Nanobody substitutions against a RelE/ParE family toxin

The target is a type II toxin-antitoxin system RelE/ParE family toxin.

Target sequence: MAWHVELIPDAEAELLSLPPDMCARFLHIAEMLAEFGPQRVGMPHVRPLEGKLWEIRMTGWDGIARAIYVTRTGQRLVVLHVFVKKTQKTPRRAIETAVARMKED

Starting nanobody and first template, numbered sequentially along the chain: EVQLLESGGGEVQPGGSLRLSCAASGFTISNEIFHWYRQAPGKQREWVSTILSGGSTNYAESVKGRFTISRDNAKNTLYLQMSSLRAEDTAVYYCARVTLGGKLDTVWGQGTLVTVKP

In silico complex, binder last:
């Protein structure tokens, strides 16, 4: 059964603000997730973060971007936050943003 | 209804060139997001290239420098120009249109076969 990849409005706006190569990489990985599901896609494209949160890893020549998602019933993958990773530090604020958005969803 | 129809596949010698076409109907291709994918027998479908709504292009590492995605708005057609073809490029090639709007939605073509003979 196919998965449904969804983006909340704030995450869609963030995706469309990414550098073009990162946006293209997200779309490619999202297509794999829709066809095969997150379990079959796995590393290096997705990995667990914290609690029920997972991340999609977009790595390219122009830098690093991430999308944080949660899975919901009905084979739904809901993207909560998309951002560029500009430092080596763990983006605690990104996780907090995703947690807040998850509770509102 | 939205439809995509690929053409231009065929047999080619290593080092040769082909141009694949993806004719769109039911919508205008300008400002749309498109992919090319390919699938070799017995393998998973592999991403090849993307053109974003703004015209920016991106390529899989295995084809970068050899393949070019483009569109011709007047003909409502997406292209994949392939050069320096190798045996490992043998596959069925698919074009796809992607839309956003809270949910990722993809329309696929039926595919066109490219065979690179040894």
């Amino acid at each position: 059964m196919a998965w449904h990849v969804e983006l909340i409005p704030d995450a869609e706006a963030e995706l469309l603000s990414l550098p073009p190569d990162m946006c293209a990489r997200f779309l490619h990985i999202a297509e794999m997730l829709a066809e095969f599901g997150p379990q079959r896609v796995g590393m290096p494209h997705v990995r667990p973060l914290e609690g029920k949160l997972w991340e999609i890893r977009m790595t390219g020549w122009d830098g690093i971007a991430r999308a944080i998602y949660v899975t919901r019933t009905g084979q739904r993958l809901v993207v909560l936050h998309v951002f560029v990773k500009k430092t080596q530090k763990t983006p605690r604020r990104a996780i907090e943003t995703a947690v807040a958005r998850m509770k509102e969803d | 209804e939205v439809q995509l129809l690929e053409s231009g596949g065929g047999e080619v010698q290593p080092g040769g060139s082909l141009r694949l076409s993806c004719a769109a109907s039911g919508f205008t291709i300008s400002n749309e997001i498109f992919h090319w994918y390919r699938q070799a027998p017995g393998k998973q479908r592999e991403w090849v290239s993307t053109i974003l709504s703004g015209g920016s292009t991106n390529y899989a590492e295995s084809v970068k420098g050899r393949f070019t995605i483009s569109r011709d708005n007047a003909k409502n057609t997406l292209y994949l120009q392939m050069s320096s073809l190798r045996a490992e490029d043998t596959a069925v090639y698919y074009c796809a249109r992607v839309t956003l709007g809270g949910k990722l939605d993809t329309v696929w073509g039926q595919g066109t076969l490219v065979t690179v003979k040894p």

Every structure and effect on binding here is a computed prediction, not a measurement.

Q: What does p.Asn58Leu + p.Leu100Asn, in the binder's CDR2 and CDR3 loops, do?

A: Predicted affinity falls sharply, and the template stays. Binder Asn58 rests against target Asp21 and Ala24, while binder Leu100 skims a leucine-rich patch. The variant has no reliable modelled placement, so its contacts are unknown, and neither substitution can be blamed alone.

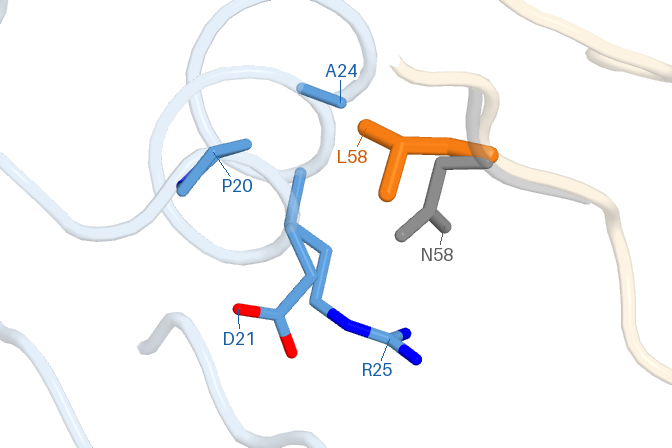
The p.Asn58Leu substitution laid onto the template's pose, with the old side chain gray, the new one orange and target Pro20, Asp21, Ala24 and Arg25 blue. These views use one predicted model apiece and draw its polar contacts as dashes; the text goes by what most predictions agree on, which may be fewer bonds.

Q: How does p.Lys103Arg, in CDR3, compare?

A: It comes out ahead in the prediction and becomes the template. Lysine lies against target Glu6. Arginine forms a salt bridge with that glutamate and also reaches target His4, though it approaches the positive charge of target Arg76. Its broad, flat tip may fit this strand surface better than lysine's does. Elsewhere, binder Gln44 leaves target Phe36.

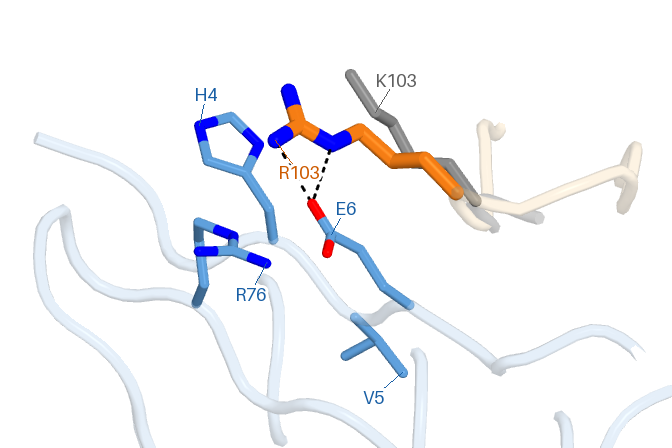
The p.Lys103Arg substitution with target His4, Val5, Glu6 and Arg76.

Q: What about p.Leu52Ile + p.Ser56Arg, both in CDR2?

A: This variant is expected to be a weaker binder and is set aside. Binder Leu52 touches target Pro20 and Cys23, whereas isoleucine keeps only Cys23. Arginine meets target Pro20 as serine does. Poorer coverage of the proline may be the cost, but the substitutions are not tested separately.

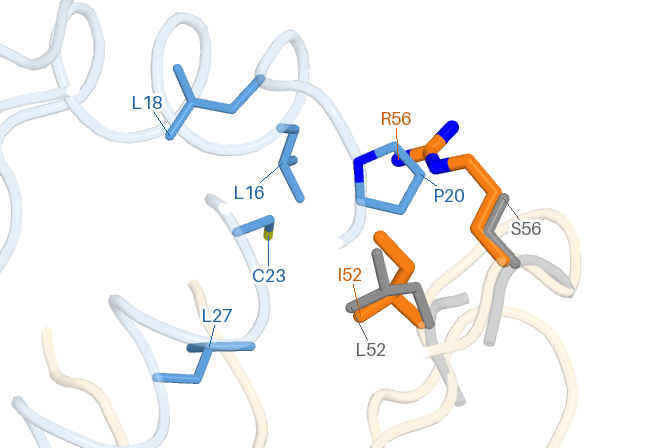
The p.Leu52Ile + p.Ser56Arg pair near target Leu16, Pro20 and Cys23.

Q: What happens with p.Asn58Val in CDR2?

A: Predicted affinity rises substantially, making this the new template. Valine keeps asparagine's contacts with target Asp21 and Ala24 and adds Pro20. Proline and alanine offer a largely nonpolar helix surface, which probably suits a compact hydrophobic side chain better than an amide that needs hydrogen-bond partners.

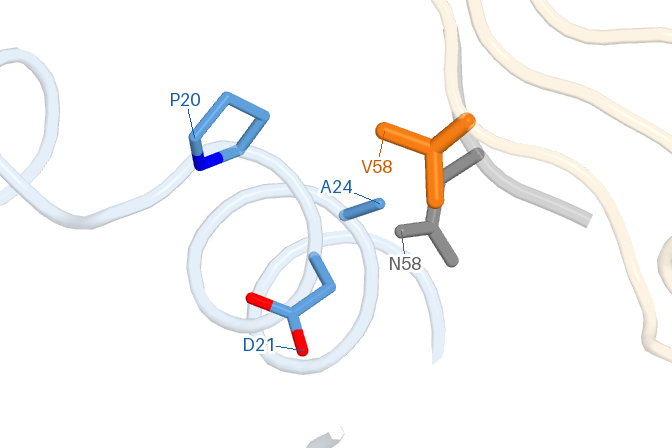
The p.Asn58Val substitution beside target Pro20, Asp21 and Ala24.

Q: How does p.Val98Asp, in CDR3, fare?

A: It comes out far behind in the prediction and is dropped. Binder Val98 only grazes target Leu27, and the aspartate variant cannot be placed with confidence. A plausible reason is the cost of stripping water from a charged group beside a hydrophobic surface.

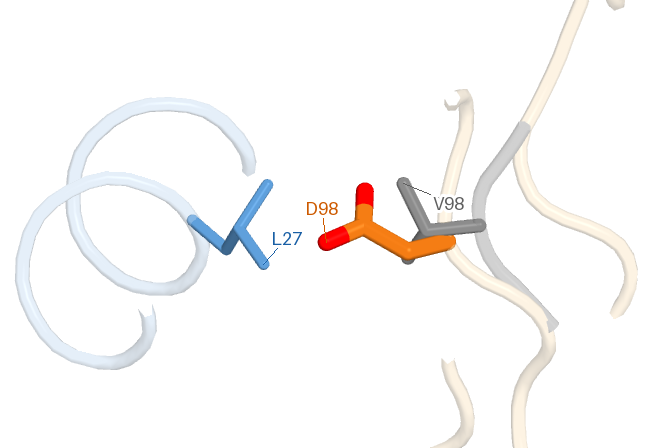
The p.Val98Asp substitution laid onto the template's pose near target Leu27.

Q: What follows from p.Ser56Phe + p.Arg103Gln, in CDR2 and CDR3?

A: A much weaker binder is expected, so the template holds. A bulky ring replaces the serine beside target Pro20, and neutral glutamine replaces the arginine paired with target Glu6. Crowding or lost charge could contribute, but there is no trustworthy structure of the variant to show which.

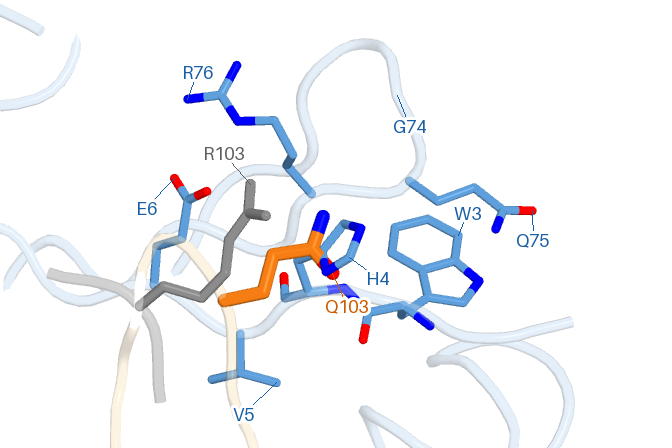
The p.Arg103Gln substitution laid onto the template's pose near target His4, Glu6 and Arg76.

Q: And p.Arg103Gly on its own?

A: Predicted affinity is about unchanged, and the template keeps arginine. Glycine gives up the salt bridge and only brushes target Val5 and Glu6. Backbone hydrogen bonds from binder Gly101 to target Glu12 and from binder Gly102 to target Leu7 also disappear, while binder Leu104 gains target Ala30. The contacts do not explain the even result, but the salt bridge appears dispensable in this template.

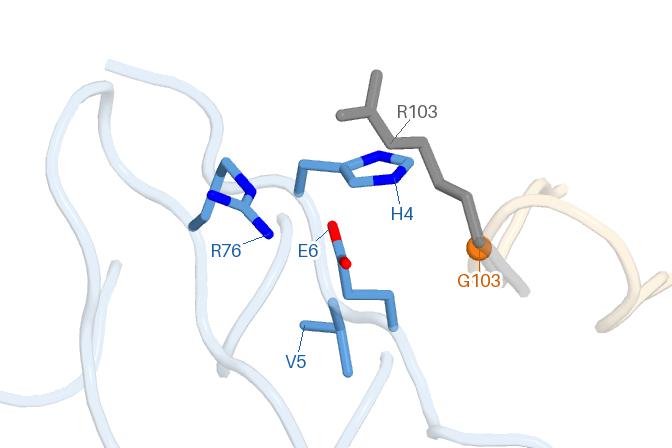
The p.Arg103Gly substitution with target His4, Val5, Glu6 and Arg76.

Q: What is the effect of p.Leu100Arg in CDR3?

A: Predicted affinity falls, and leucine stays. In the template it sits against target Glu12 and Leu16, which arginine hardly reaches. Binder Leu104 picks up target Leu7 and Phe26, but binder Trp108 loses its hydrogen bond to target Glu31. Despite the nearby glutamate, the site seems to favor hydrophobic contact over a positive charge.

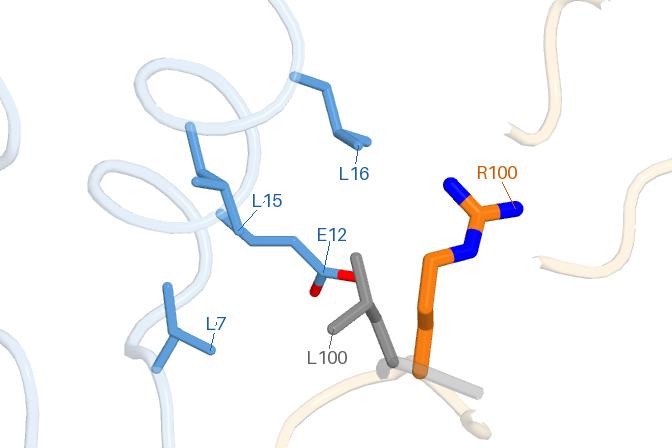
The p.Leu100Arg substitution among target Leu7, Glu12, Leu15 and Leu16.

Q: Where does p.Thr50Phe, in CDR2, land?

A: It lands behind the template in the prediction and is not kept. Threonine touches target Ala24, and phenylalanine extends to target Leu27 as well. However, binder Trp108 in the framework loses both its hydrogen bond and its packing with target Glu31. The larger side chain may shift how the nanobody sits, outweighing the local gain.

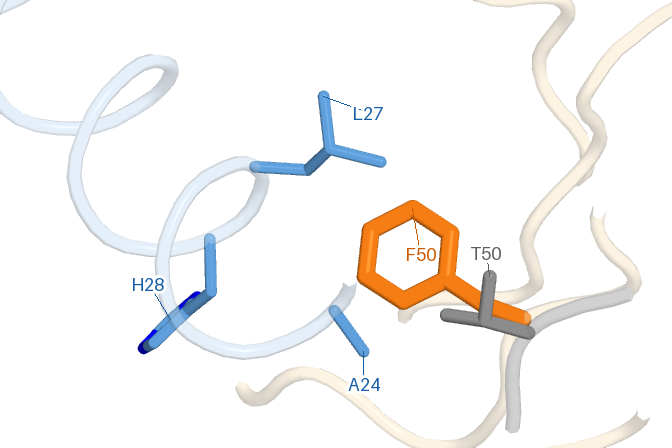
The p.Thr50Phe substitution facing target Ala24, Leu27 and His28.

Q: What does p.Leu52His + p.Gly101Val, in CDR2 and CDR3, do?

A: Predicted affinity drops steeply, and neither substitution is kept. Histidine retains leucine's contacts with target Pro20 and Cys23, adds Ala24 and hydrogen-bonds to the Pro20 backbone. Valine loses glycine's backbone hydrogen bond to target Glu12, and neighboring binder Leu100 moves from target Glu12 and Leu16 to Leu27. A distorted CDR3 is a reasonable suspect, although a polar histidine on a nonpolar patch could also be costly.

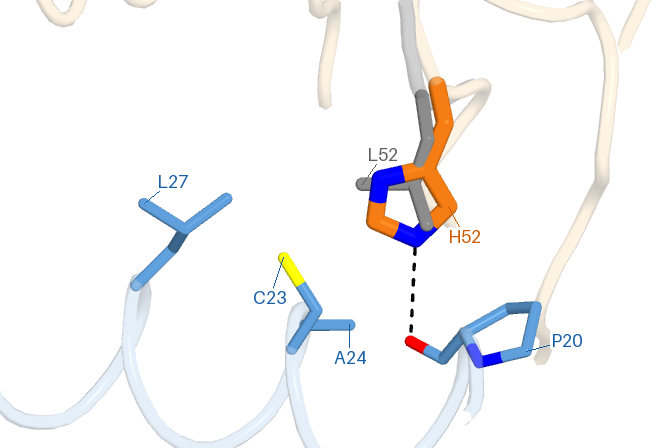
The p.Leu52His substitution with target Pro20, Cys23, Ala24 and Leu27.

Q: How does p.Ser53Met + p.Leu104Ile, in the same two loops, compare?

A: It is expected to be a stronger binder and becomes the template. Serine scarcely reaches target Leu16, whereas methionine settles against it. Isoleucine preserves leucine's backbone hydrogen bond and side-chain contact with target Val5, and adds target Leu7 and Phe26. Both substitutions extend hydrophobic contact, so either or both could account for the gain.

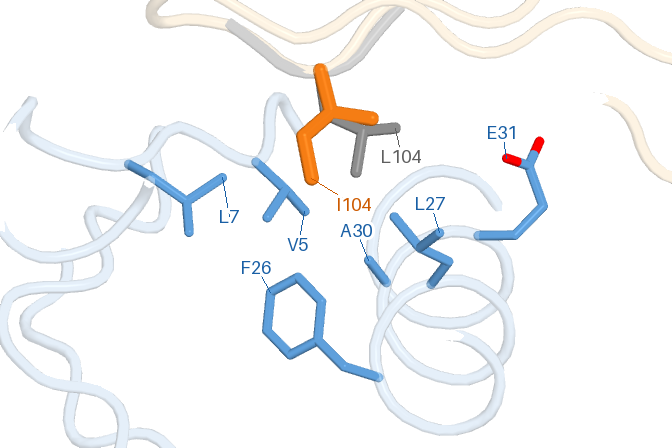
The p.Leu104Ile substitution among target Val5, Leu7, Phe26 and Ala30.

Q: What about p.Thr50Ile + p.Gly101Met, again in CDR2 and CDR3?

A: The variant comes out behind in the prediction, leaving the template in place. Isoleucine keeps threonine's contact with target Ala24 and adds Leu27, while methionine loses glycine's backbone hydrogen bond to target Glu12. Glycine allows backbone shapes that other residues resist, which may matter here, but the extra bulk at binder position 50 could also contribute.

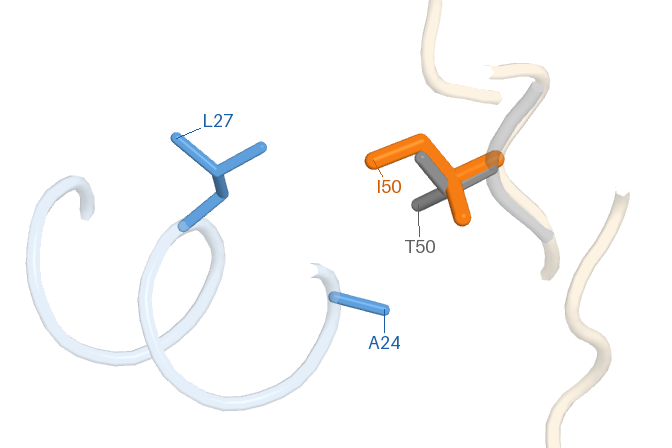
The p.Thr50Ile substitution beside target Ala24 and Leu27.

Q: What happens with p.Val58His in CDR2?

A: The prediction is for a far weaker binder, so valine stays. Histidine touches the same target residues, Pro20, Asp21 and Ala24, yet binder Thr50 loses target Ala24 and binder Trp108 loses its hydrogen bond to target Glu31. The larger, more polar ring may prop the surfaces apart.

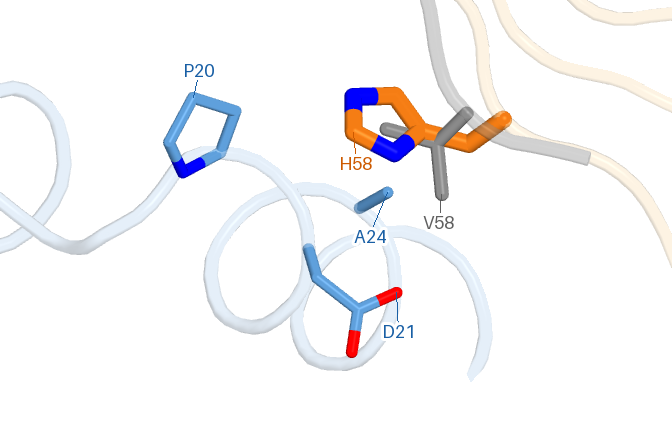
The p.Val58His substitution against target Pro20, Asp21 and Ala24.

Q: How does p.Val98Ile, in CDR3, fare?

A: It comes out roughly level in the prediction, and the template keeps valine. Both side chains make only glancing contact with target Leu27. Set beside the aspartate variant, this suggests that staying nonpolar matters more here than a small change in size.

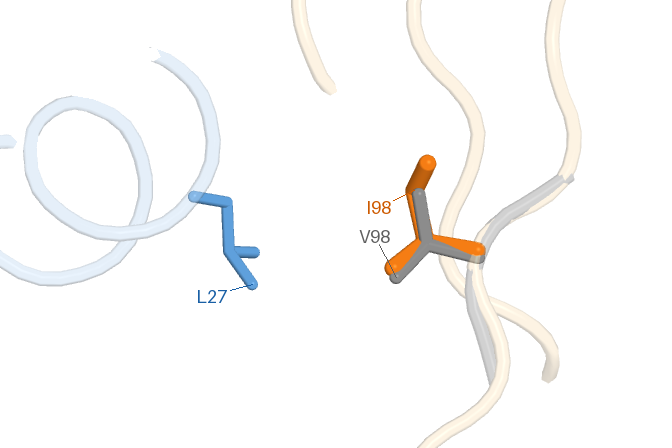
The p.Val98Ile substitution near target Leu27.

Q: What follows from p.Gly102Asn + p.Ile104Val, both in CDR3?

A: Predicted affinity falls, and the pair is set aside. Asparagine loses the hydrogen bonds that glycine's backbone makes with target Leu7 and Glu12. Valine still holds target Val5 but lacks isoleucine's reach to Leu7 and Phe26. A new hydrogen bond from binder Arg103 to target His4 apparently does not compensate, and either substitution could be responsible.

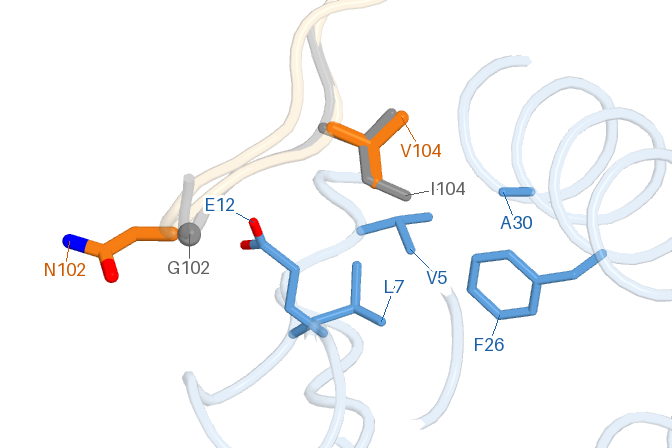
The p.Gly102Asn + p.Ile104Val pair with target Val5, Leu7, Glu12 and Phe26.

Q: What is the effect of p.Leu100Asp in CDR3?

A: It falls far behind in the prediction and is not adopted. Leucine lies against target Glu12 and Leu16, while the variant yields no dependable bound structure. Aspartate would remove hydrophobic contact and bring a negative charge near the glutamate, which may be why it fares worse than arginine.

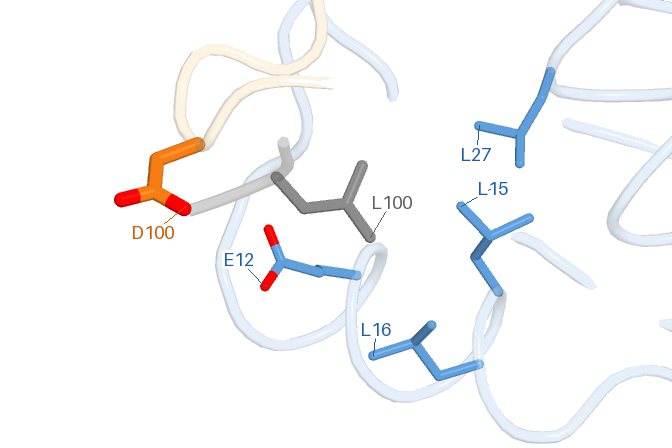
The p.Leu100Asp substitution laid onto the template's pose near target Glu12, Leu15, Leu16 and Leu27.

The best design in the series carries p.Ser53Met + p.Asn58Val + p.Lys103Arg + p.Leu104Ile. Its interface is confidently modelled, and it is expected to be a much stronger binder than the starting nanobody.

Final sequence: EVQLLESGGGEVQPGGSLRLSCAASGFTISNEIFHWYRQAPGKQREWVSTILMGGSTVYAESVKGRFTISRDNAKNTLYLQMSSLRAEDTAVYYCARVTLGGRIDTVWGQGTLVTVKP

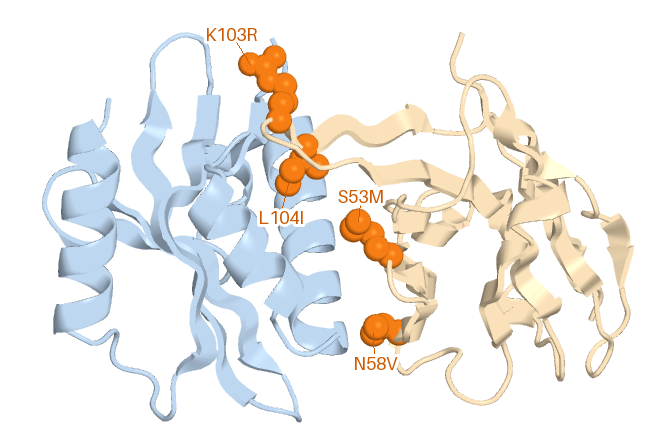
The whole final complex, with the target pale blue, the binder pale orange and side chains that differ from the start as orange spheres.

Against this target, the predictions favor well-fitted hydrophobic side chains on the helices. The clearest case is compact Val58 on the binder, facing target Pro20, Asp21 and Ala24. Binder Leu52 covers target Pro20 and Cys23, and binder Leu100 and Met53 meet target Leu16, though methionine is tested only alongside Ile104. Binder Ile33, His35, Tyr37, Trp47, Thr106 and Trp108 cover target Leu27, His28 and Glu31, but are never varied.

Along the target's strand, the favored design pairs backbone with backbone, binder Gly102 with target Leu7 and binder Ile104 with target Val5. That isoleucine also reaches target Phe26, and binder Gly101 and Gly102 hydrogen-bond to target Glu12. Arginine is preferred to lysine at binder position 103, although glycine does about as well as arginine.

The predictions argue against aspartate at binder position 98, either charge at 100, histidine at 58 and phenylalanine at 50. Replacing binder Leu52, Ser56, Gly101 or Gly102 also looks unfavorable, though that evidence comes only from paired substitutions. Added contact seems to help most when it leaves the surrounding packing and hydrogen bonds intact.